The binder, a nanobody, covers a mostly helical surface on a carrier domain-containing protein from Actinomycetes. This patch joins the target's N-terminus and first helix to the end of a later helix, and it mixes acidic side chains with nonpolar and aromatic ones.

Target sequence: MTEDDYATALVRYVGGELLPGDARDGLTDTTPLMESGLLDSLRVALLLTHIRDEFGLYVSPAKIDAHHFRDIRTIAAMLHGLALENETQGEPA

Starting nanobody: QLQLVESGGGLVQAGGSMRLSCAASRNIFYYEMGWHRQAPGKQRELVAKIVIERTKYADSVKGRFTISRDNTKNTVYLQMNSLKVEDTAVYYCAARRFNKKEYYWGQGTQVTVSS

Predicted structure:
Amino acid sequence: MTEDDYATALVRYVGGELLPGDARDGLTDTTPLMESGLLDSLRVALLLTHIRDEFGLYVSPAKIDAHHFRDIRTIAAMLHGLALENETQGEPA
Amino acid sequence: QLQLVESGGGLVQAGGSMRLSCAASRNIFYYEMGWHRQAPGKQRELVAKIVIERTKYADSVKGRFTISRDNTKNTVYLQMNSLKVEDTAVYYCAARRFNKKEYYWGQGTQVTVSS
């Protein structure tokens, strides 16, 4: 999975499952989520559950903040980074 | 547990077209889906894959084959055009959950291209 794959999937999930109908129009991977209030604490929890269940990735509590969850592009970059770290930790050389 | 069932294989003349289908037992959007093939005496090789909206093709089939997905039917397709004798193989549908290494495989469908 590339960063763009994560971004595309997250736009679909956030727009289709998390946001109300009016808010999903015009959603892009750079739409501000935390600053706008579109992504509140409940929606972050739902999003984290979705990420674990569908992408198999665990987001550390230390990364659950307004910077890392600023927009879908930023989240996608973080998830891509986590996936690469997990590949290097799966089997010691 | 994900089950995959291929259909649409058979005999076709060189230059012809054929469409393979792969029916999945559950929603496949969050799976990397693909087609692989194995000719007699050769290793199984990737033919095409689809991840979210991104597709990838083996060089030998680029421009001739198209992978597509209908998530409402949990079905993946392989449209094969301009078929060549070297496309003769057993074609397998494959699925993998994101960030997992294990593949689910169908039983395969035979495609035979005659000259």
């Amino acid at each position: 999975m590339t960063e763009d794959d994560y971004a595309t999937a997250l736009v679909r999930y956030v727009g289709g499952e998390l946001l109300p109908g009016d808010a999903r129009d015009g959603l892009t991977d750079t739409t501000p989520l935390m600053e706008s209030g579109l992504l509140d604490s409940l929606r972050v929890a739902l999003l984290l559950t979705h990420i674990r269940d569908e992408f198999g990735l665990y987001v550390s509590p230390a990364k659950i903040d307004a910077h890392h969850f600023r927009d879908i592009r930023t989240i996608a970059a973080m998830l891509h980074g986590l996936a690469l770290e997990n590949e290097t930790q799966g089997e010691p050389a | 547990q994900l089950q995959l069932v291929e259909s649409g294989g058979g005999l076709v003349q060189a230059g012809g077209s054929m469409r393979l289908s792969c029916a999945a037992s559950r929603n496949i959007f969050y799976y990397e889906m693909g087609w692989h093939r194995q000719a007699p005496g050769k290793q199984r090789e990737l033919v095409a894959k689809i991840v979210i909206e991104r597709t990838k093709y083996a060089d030998s089939v680029k421009g001739r084959f198209t992978i597509s997905r209908d998530n409402t039917k949990n079905t993946v397709y392989l449209q094969m055009n301009s078929l060549k004798v070297e496309d003769t193989a057993v074609y397998y549908c494959a699925a993998r959950r994101f960030n997992k290494k294990e593949y689910y495989w169908g039983q395969g469908t035979q495609v035979t291209v005659s000259s």

The structures and the changes in binding described here all come from computational assessment of predicted interfaces, and none has been measured. Residues are numbered sequentially along each chain, without an antibody numbering scheme.

In the starting complex, CDR1 lays F29 against target R12, while Y30 hydrogen-bonds to target H50 and rests on target H50, E54 and F55. CDR2 meets the first helix through I52, E53 and R54, and CDR3 reaches the end of the later helix through R97, F98 and N99. Each variant is made from the template, the best design so far, and compared with it.

## Variant 1: F98->N

The CDR3 substitution F98->N is predicted to bind far more weakly. The phenylalanine lies against target M1 and F55, and with asparagine in its place the complex cannot be modelled with confidence. A small polar amide is probably a poor partner for these two hydrophobic side chains.

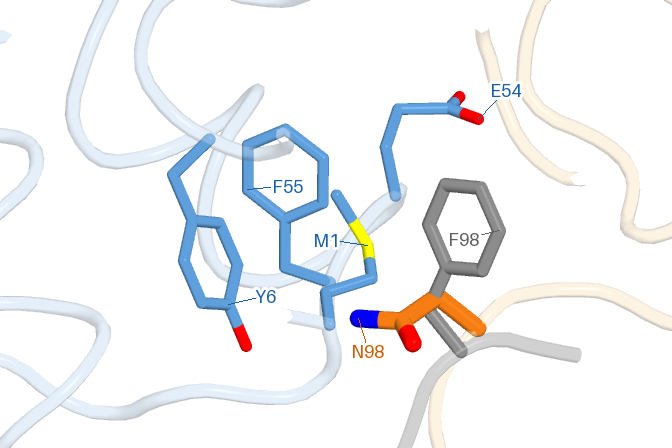
F98->N beside target M1, Y6, E54 and F55, with the old side chain in gray, the new one in orange and target residues in blue. Here and below, any dashes link polar atoms that lie close in one sampled model; some don't hold up in repeat predictions, and the text doesn't count them.

## Variant 2: R54->G

In CDR2, R54->G underperforms badly in silico. The arginine forms a salt bridge with target D5 on the first helix, whereas the glycine variant has no reliable docking. Glycine removes the charge and makes the backbone more flexible, and either could contribute.

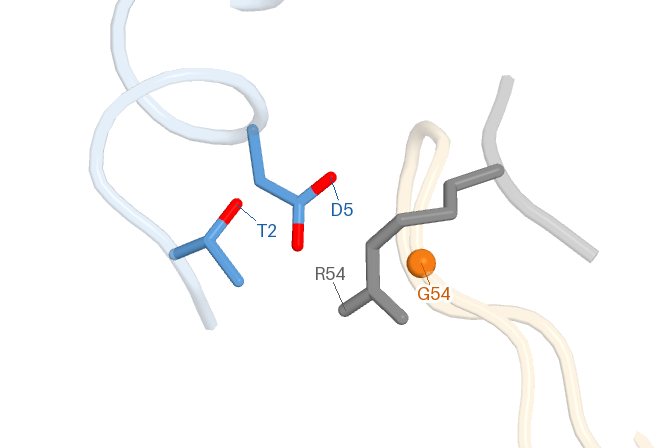
R54->G near target T2 and D5.

## Variant 3: V51->N

Predicted binding is much weaker with V51->N, also in CDR2. The valine only grazes target M1 and D5, yet the asparagine variant cannot be placed confidently. Such slight contacts do not explain the loss, so valine may matter more for the shape of its own loop.

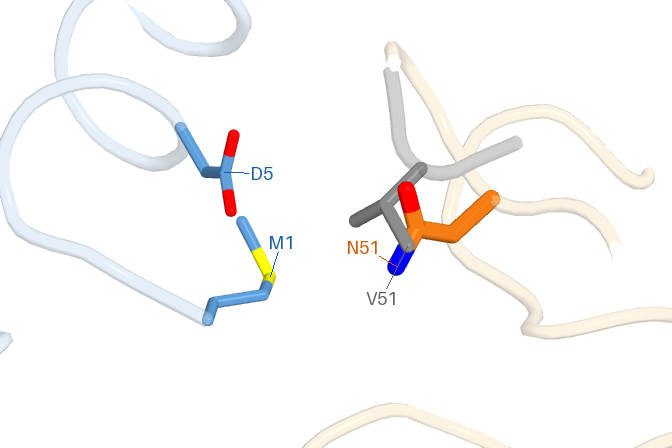
V51->N with target M1 and D5.

## Variant 4: N99->H

N99->H, in CDR3, underperforms the template in silico. The asparagine hydrogen-bonds to target Y6 and to the backbone of target F55, linking the two helices. Histidine yields no trustworthy model of the complex. Its ring can form hydrogen bonds too, but perhaps not with the geometry these partners require.

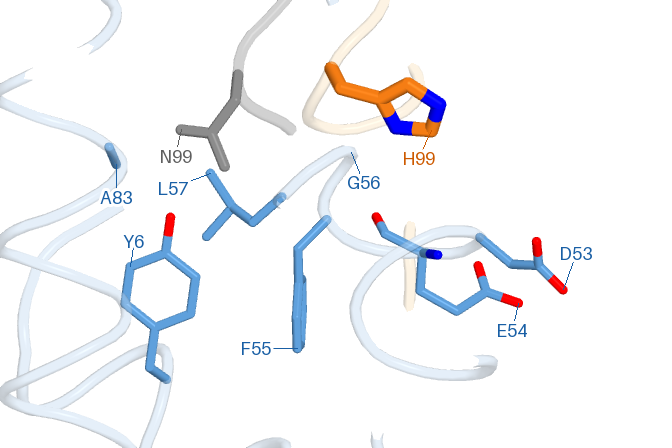
N99->H among target residues including Y6, E54, F55 and G56.

## Variant 5: R97->K

With R97->K in CDR3, the nanobody is predicted to bind more tightly, and this variant becomes the template. Arginine makes a salt bridge with target E54 and a hydrogen bond to the backbone of target D53. Lysine gives up that hydrogen bond in this model, but keeps the salt bridge and also lies against E54. The slimmer side chain may fit the glutamate better while supplying the same charge.

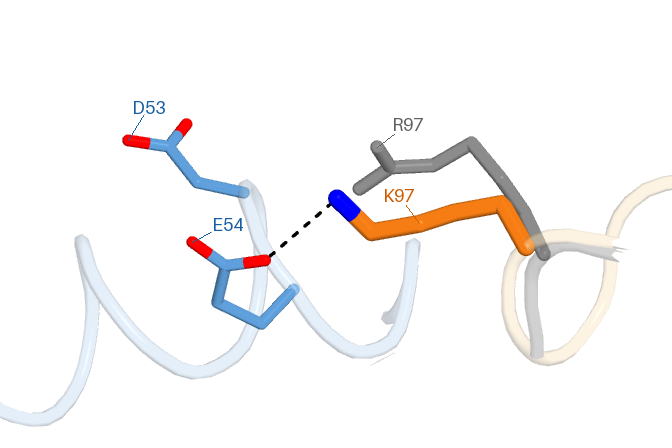
R97->K beside target D53 and E54.

## Variant 6: I52->L

The CDR2 variant I52->L falls far behind the template in silico. Leucine touches target D5 and T8 as isoleucine does, but neighbouring binder E53 loses its contact with T8. Moving the branch one carbon outward may shift how the loop sits on the helix, though the visible change is small for so large a loss.

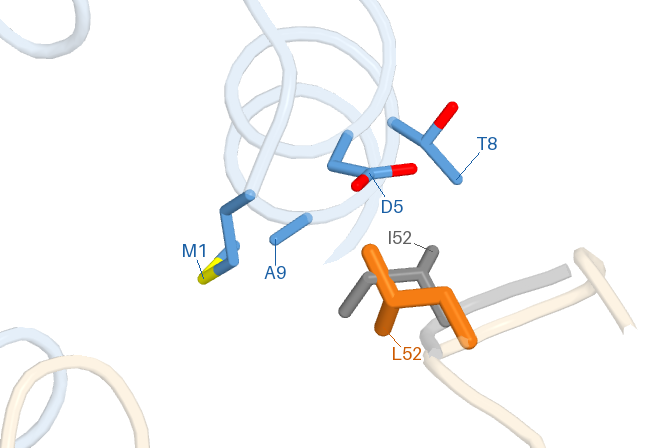
I52->L with target M1, D5, T8 and A9.

## Variant 7: N99->F

N99->F is predicted to bind more weakly. The hydrogen bonds from this CDR3 position to target Y6 and the F55 backbone give way to packing against target E54, F55 and G56. Binder I52 picks up target M1, while binder K97 stops packing against target E54. The added nonpolar contact apparently does not repay the lost polar bonds.

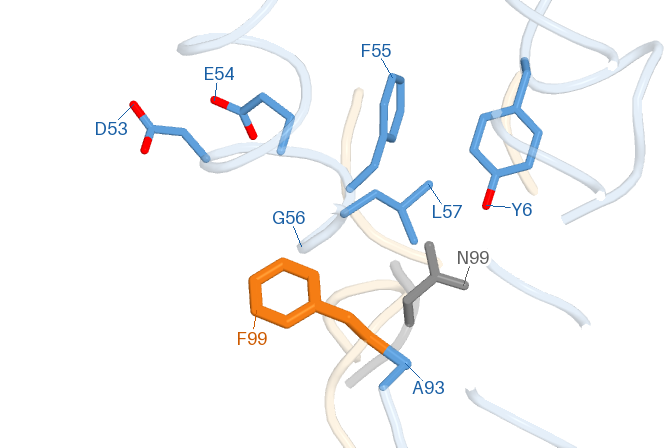
N99->F near target residues including Y6, E54, F55 and G56.

## Variant 8: F29->H

In CDR1, F29->H underperforms by a wide margin in silico. The template's phenylalanine rests on target A9 and R12, and the histidine variant finds no convincing binding mode. The alanine methyl and the arginine's aliphatic stem probably suit a benzene ring better than a smaller, more polar imidazole.

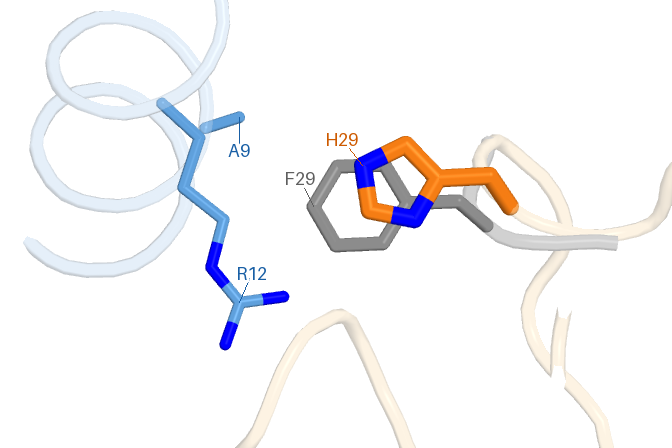
F29->H beside target A9 and R12.

## Variant 9: I52->K

Far weaker binding is predicted for I52->K. Isoleucine sits against target D5 and T8, and with lysine the placement of the nanobody becomes uncertain. Although a positive charge might seem to suit D5, this CDR2 position appears to need a compact nonpolar shape against the helix.

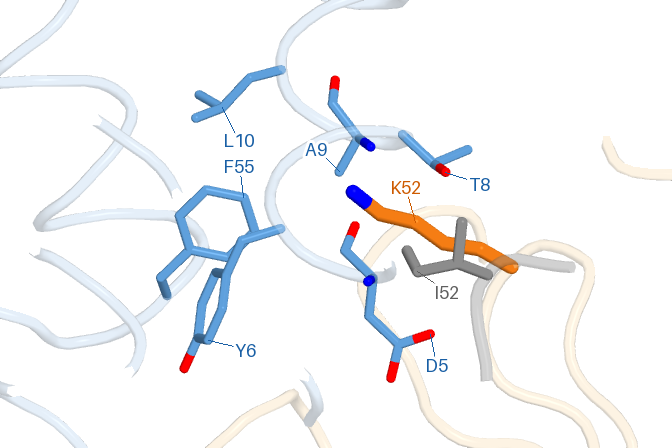
I52->K laid onto the template's pose, with target residues including D5, T8 and A9.

## Variant 10: F29->Y

F29->Y outperforms the template in silico and is carried forward alongside K97. Tyrosine covers target A9 and R12 just as phenylalanine does, so the contacts do not account for the gain. It preserves the six-membered ring, and its hydroxyl may be comfortable near the charged arginine and solvent, but no new hydrogen bond is seen.

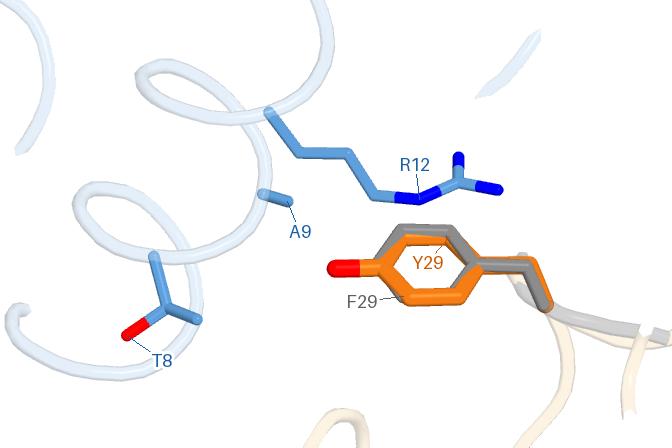
F29->Y with target T8, A9 and R12.

## Variant 11: Y29->W

At the same CDR1 position, Y29->W is predicted to bind much more weakly. Tyrosine touches both A9 and R12 of the target, while tryptophan retains only R12. The fused ring is probably too bulky to settle as close to the helix.

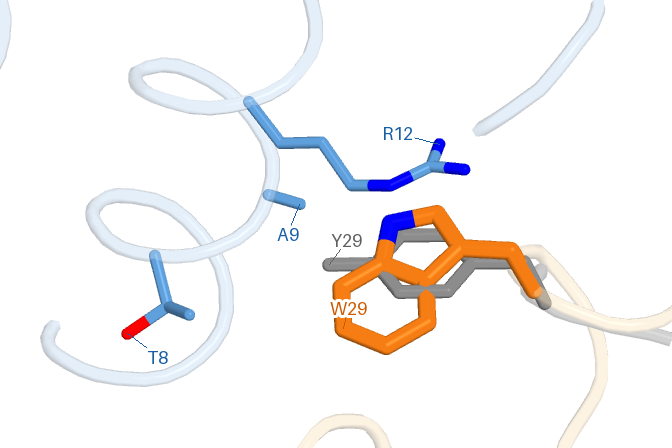
Y29->W near target T8, A9 and R12.

## Variant 12: V51->L

V51->L, in CDR2, underperforms heavily in silico. Like valine, leucine merely brushes target M1 and D5, but the adjacent binder I52 loses its contact with D5. This suggests an indirect effect, in which extra bulk at position 51 displaces a neighbour that does the packing.

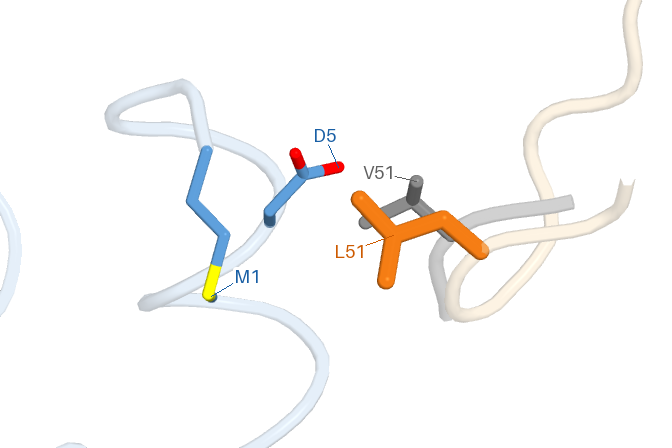
V51->L beside target M1 and D5.

## Variant 13: R54->G

Made on the template that now carries Y29 and K97, R54->G is again predicted to bind far more weakly. The side chain that pairs with target D5 is gone, and no dependable complex emerges. The gains in CDR1 and CDR3 do not seem to make this CDR2 arginine dispensable.

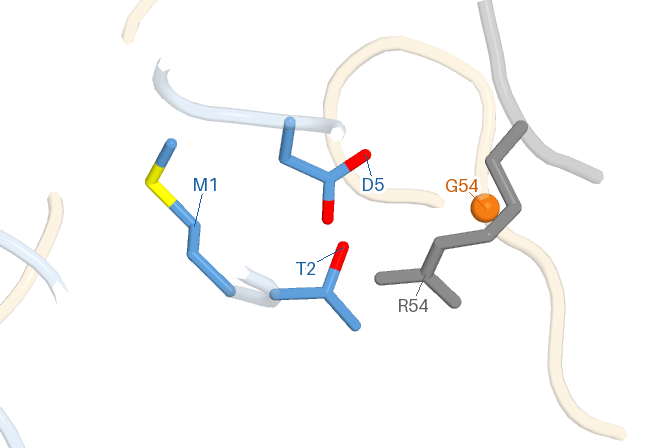
R54->G with target M1, T2 and D5.

## Variant 14: N99->T

Computed binding weakens sharply with N99->T in CDR3. Threonine touches target F55 but loses asparagine's hydrogen bonds to target Y6 and the F55 backbone. As with phenylalanine here, binder I52 gains target M1 and binder K97 loses its packing on target E54. Polarity alone seems insufficient, and the reach and geometry of the amide probably matter.

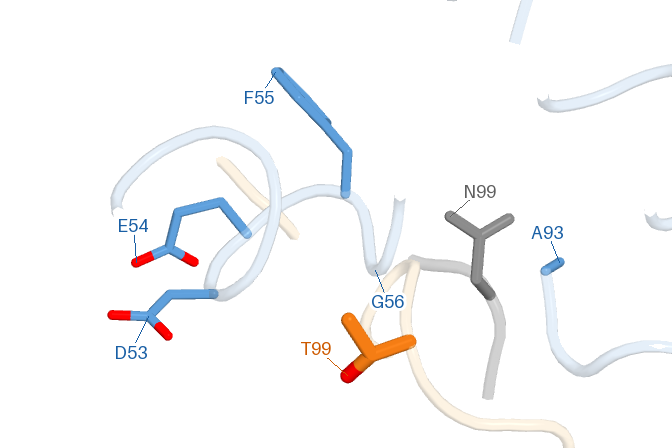
N99->T with the old binder laid onto the new pose, near target D53, E54, F55, G56 and A93.

## Variant 15: V51->H

V51->H greatly underperforms the template in silico. Valine's marginal contact with target M1 and D5 offers little explanation, and the histidine complex is too uncertain to interpret. Taken with asparagine and leucine, the result suggests that CDR2 depends on a small, beta-branched residue here.

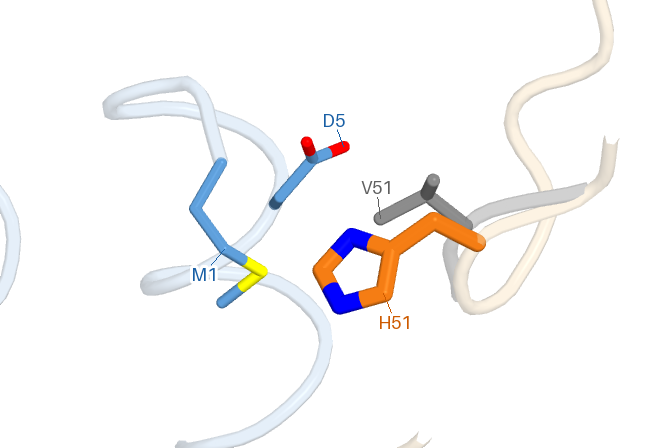
V51->H laid onto the template's pose, beside target M1 and D5.

## Variant 16: R54->H

The CDR2 variant R54->H is expected to bind far more weakly. Histidine still reaches target D5, but a hydrogen bond replaces the salt bridge. Being shorter and mostly uncharged at neutral pH, it is probably a poor stand-in for arginine against a carboxylate.

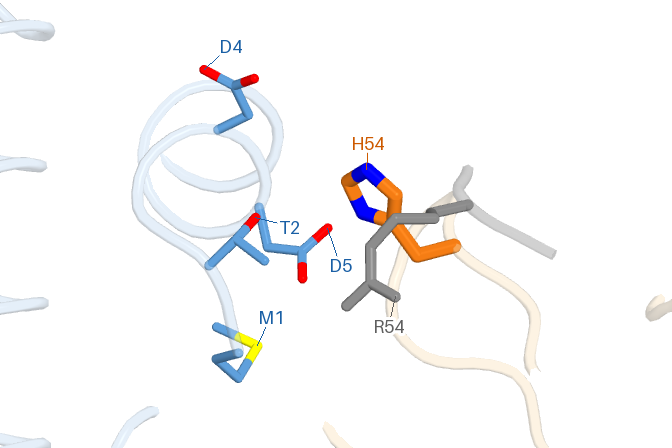
R54->H near target M1, T2, D4 and D5.

## Variant 17: F98->V

In CDR3, F98->V is predicted to bind more tightly and joins Y29 and K97 in the template. Valine keeps the contacts with target M1 and F55, and binder I52 gains contacts with target M1 and A9. The smaller side chain may let CDR2 settle closer to the first helix. Set against the asparagine variant, this suggests that position 98 needs hydrophobicity but can do without a ring.

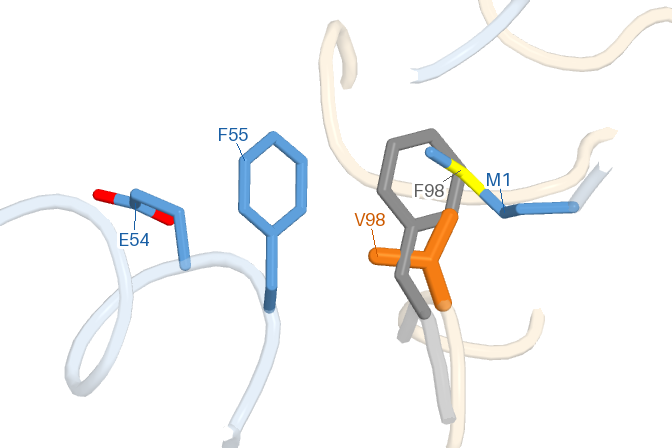
F98->V beside target M1, E54 and F55.

## Variant 18: R54->K

R54->K underperforms severely in silico. Lysine keeps the salt bridge to target D5, lies against that residue, and adds a salt bridge to target D4 and a hydrogen bond to target T2. Binder I52, however, loses its contact with D5. The new polar contacts do not explain the result, but they may come at the expense of how CDR2 sits on the helix.

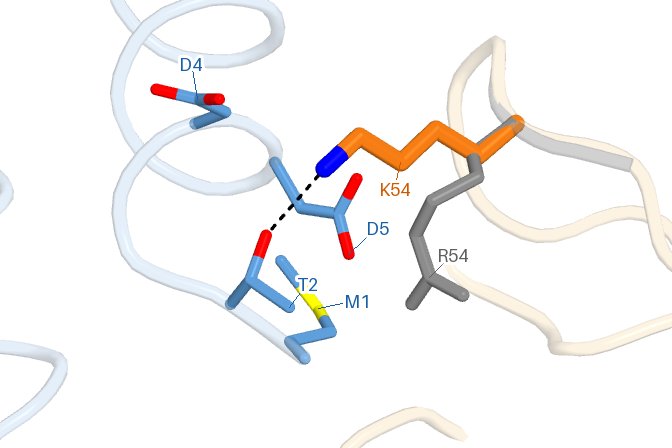
R54->K with target M1, T2, D4 and D5.

## What the target wants from a binder

The best design of the series carries F29->Y + R97->K + F98->V. It has a confidently modelled interface and is predicted to bind far more tightly than the starting nanobody.

Final nanobody: QLQLVESGGGLVQAGGSMRLSCAASRNIYYYEMGWHRQAPGKQRELVAKIVIERTKYADSVKGRFTISRDNTKNTVYLQMNSLKVEDTAVYYCAARKVNKKEYYWGQGTQVTVSS

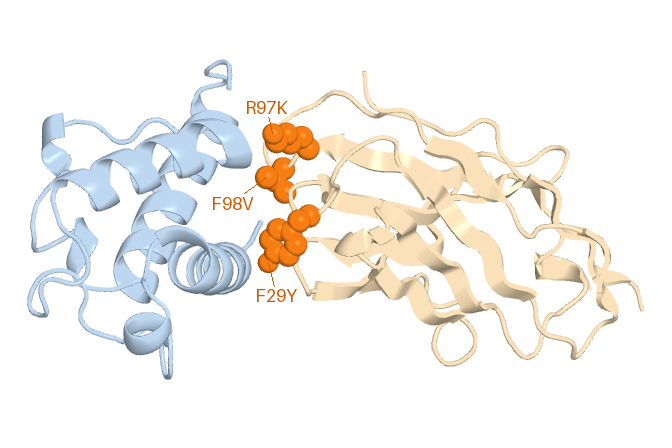
The whole final complex, with the target in pale blue, the binder in pale orange and the side chains changed by F29->Y + R97->K + F98->V as orange spheres.

Along the target's first helix, the predictions favor tyrosine at binder position 29, over target A9 and R12, and isoleucine at 52, against target M1, D5, T8 and A9. They favor arginine at 54 to pair with target D5, and valine at 51, probably as support for the loop.

At the end of the later helix, they favor lysine at binder position 97, which pairs with target E54 and, in the final model, also hydrogen-bonds to the target D53 backbone. Position 98 does best with a compact hydrophobic valine against target M1 and F55, and position 99 with an asparagine linking target Y6 to the F55 backbone. Binder Y30 stays on target H50, E54 and F55, binder E53 touches target T8, and binder K100 touches target A93, but no variant tests these positions.

The predictions argue against histidine or tryptophan at binder position 29, a polar amide at 98, and trading the hydrogen bonds at 99 for packing. They are least forgiving in CDR2, where every substitution tried at 51, 52 and 54 greatly weakens computed binding, even the conservative ones. Chemical similarity is therefore an unreliable guide on this surface: the same exchange of arginine for lysine is favored at 97 and strongly disfavored at 54.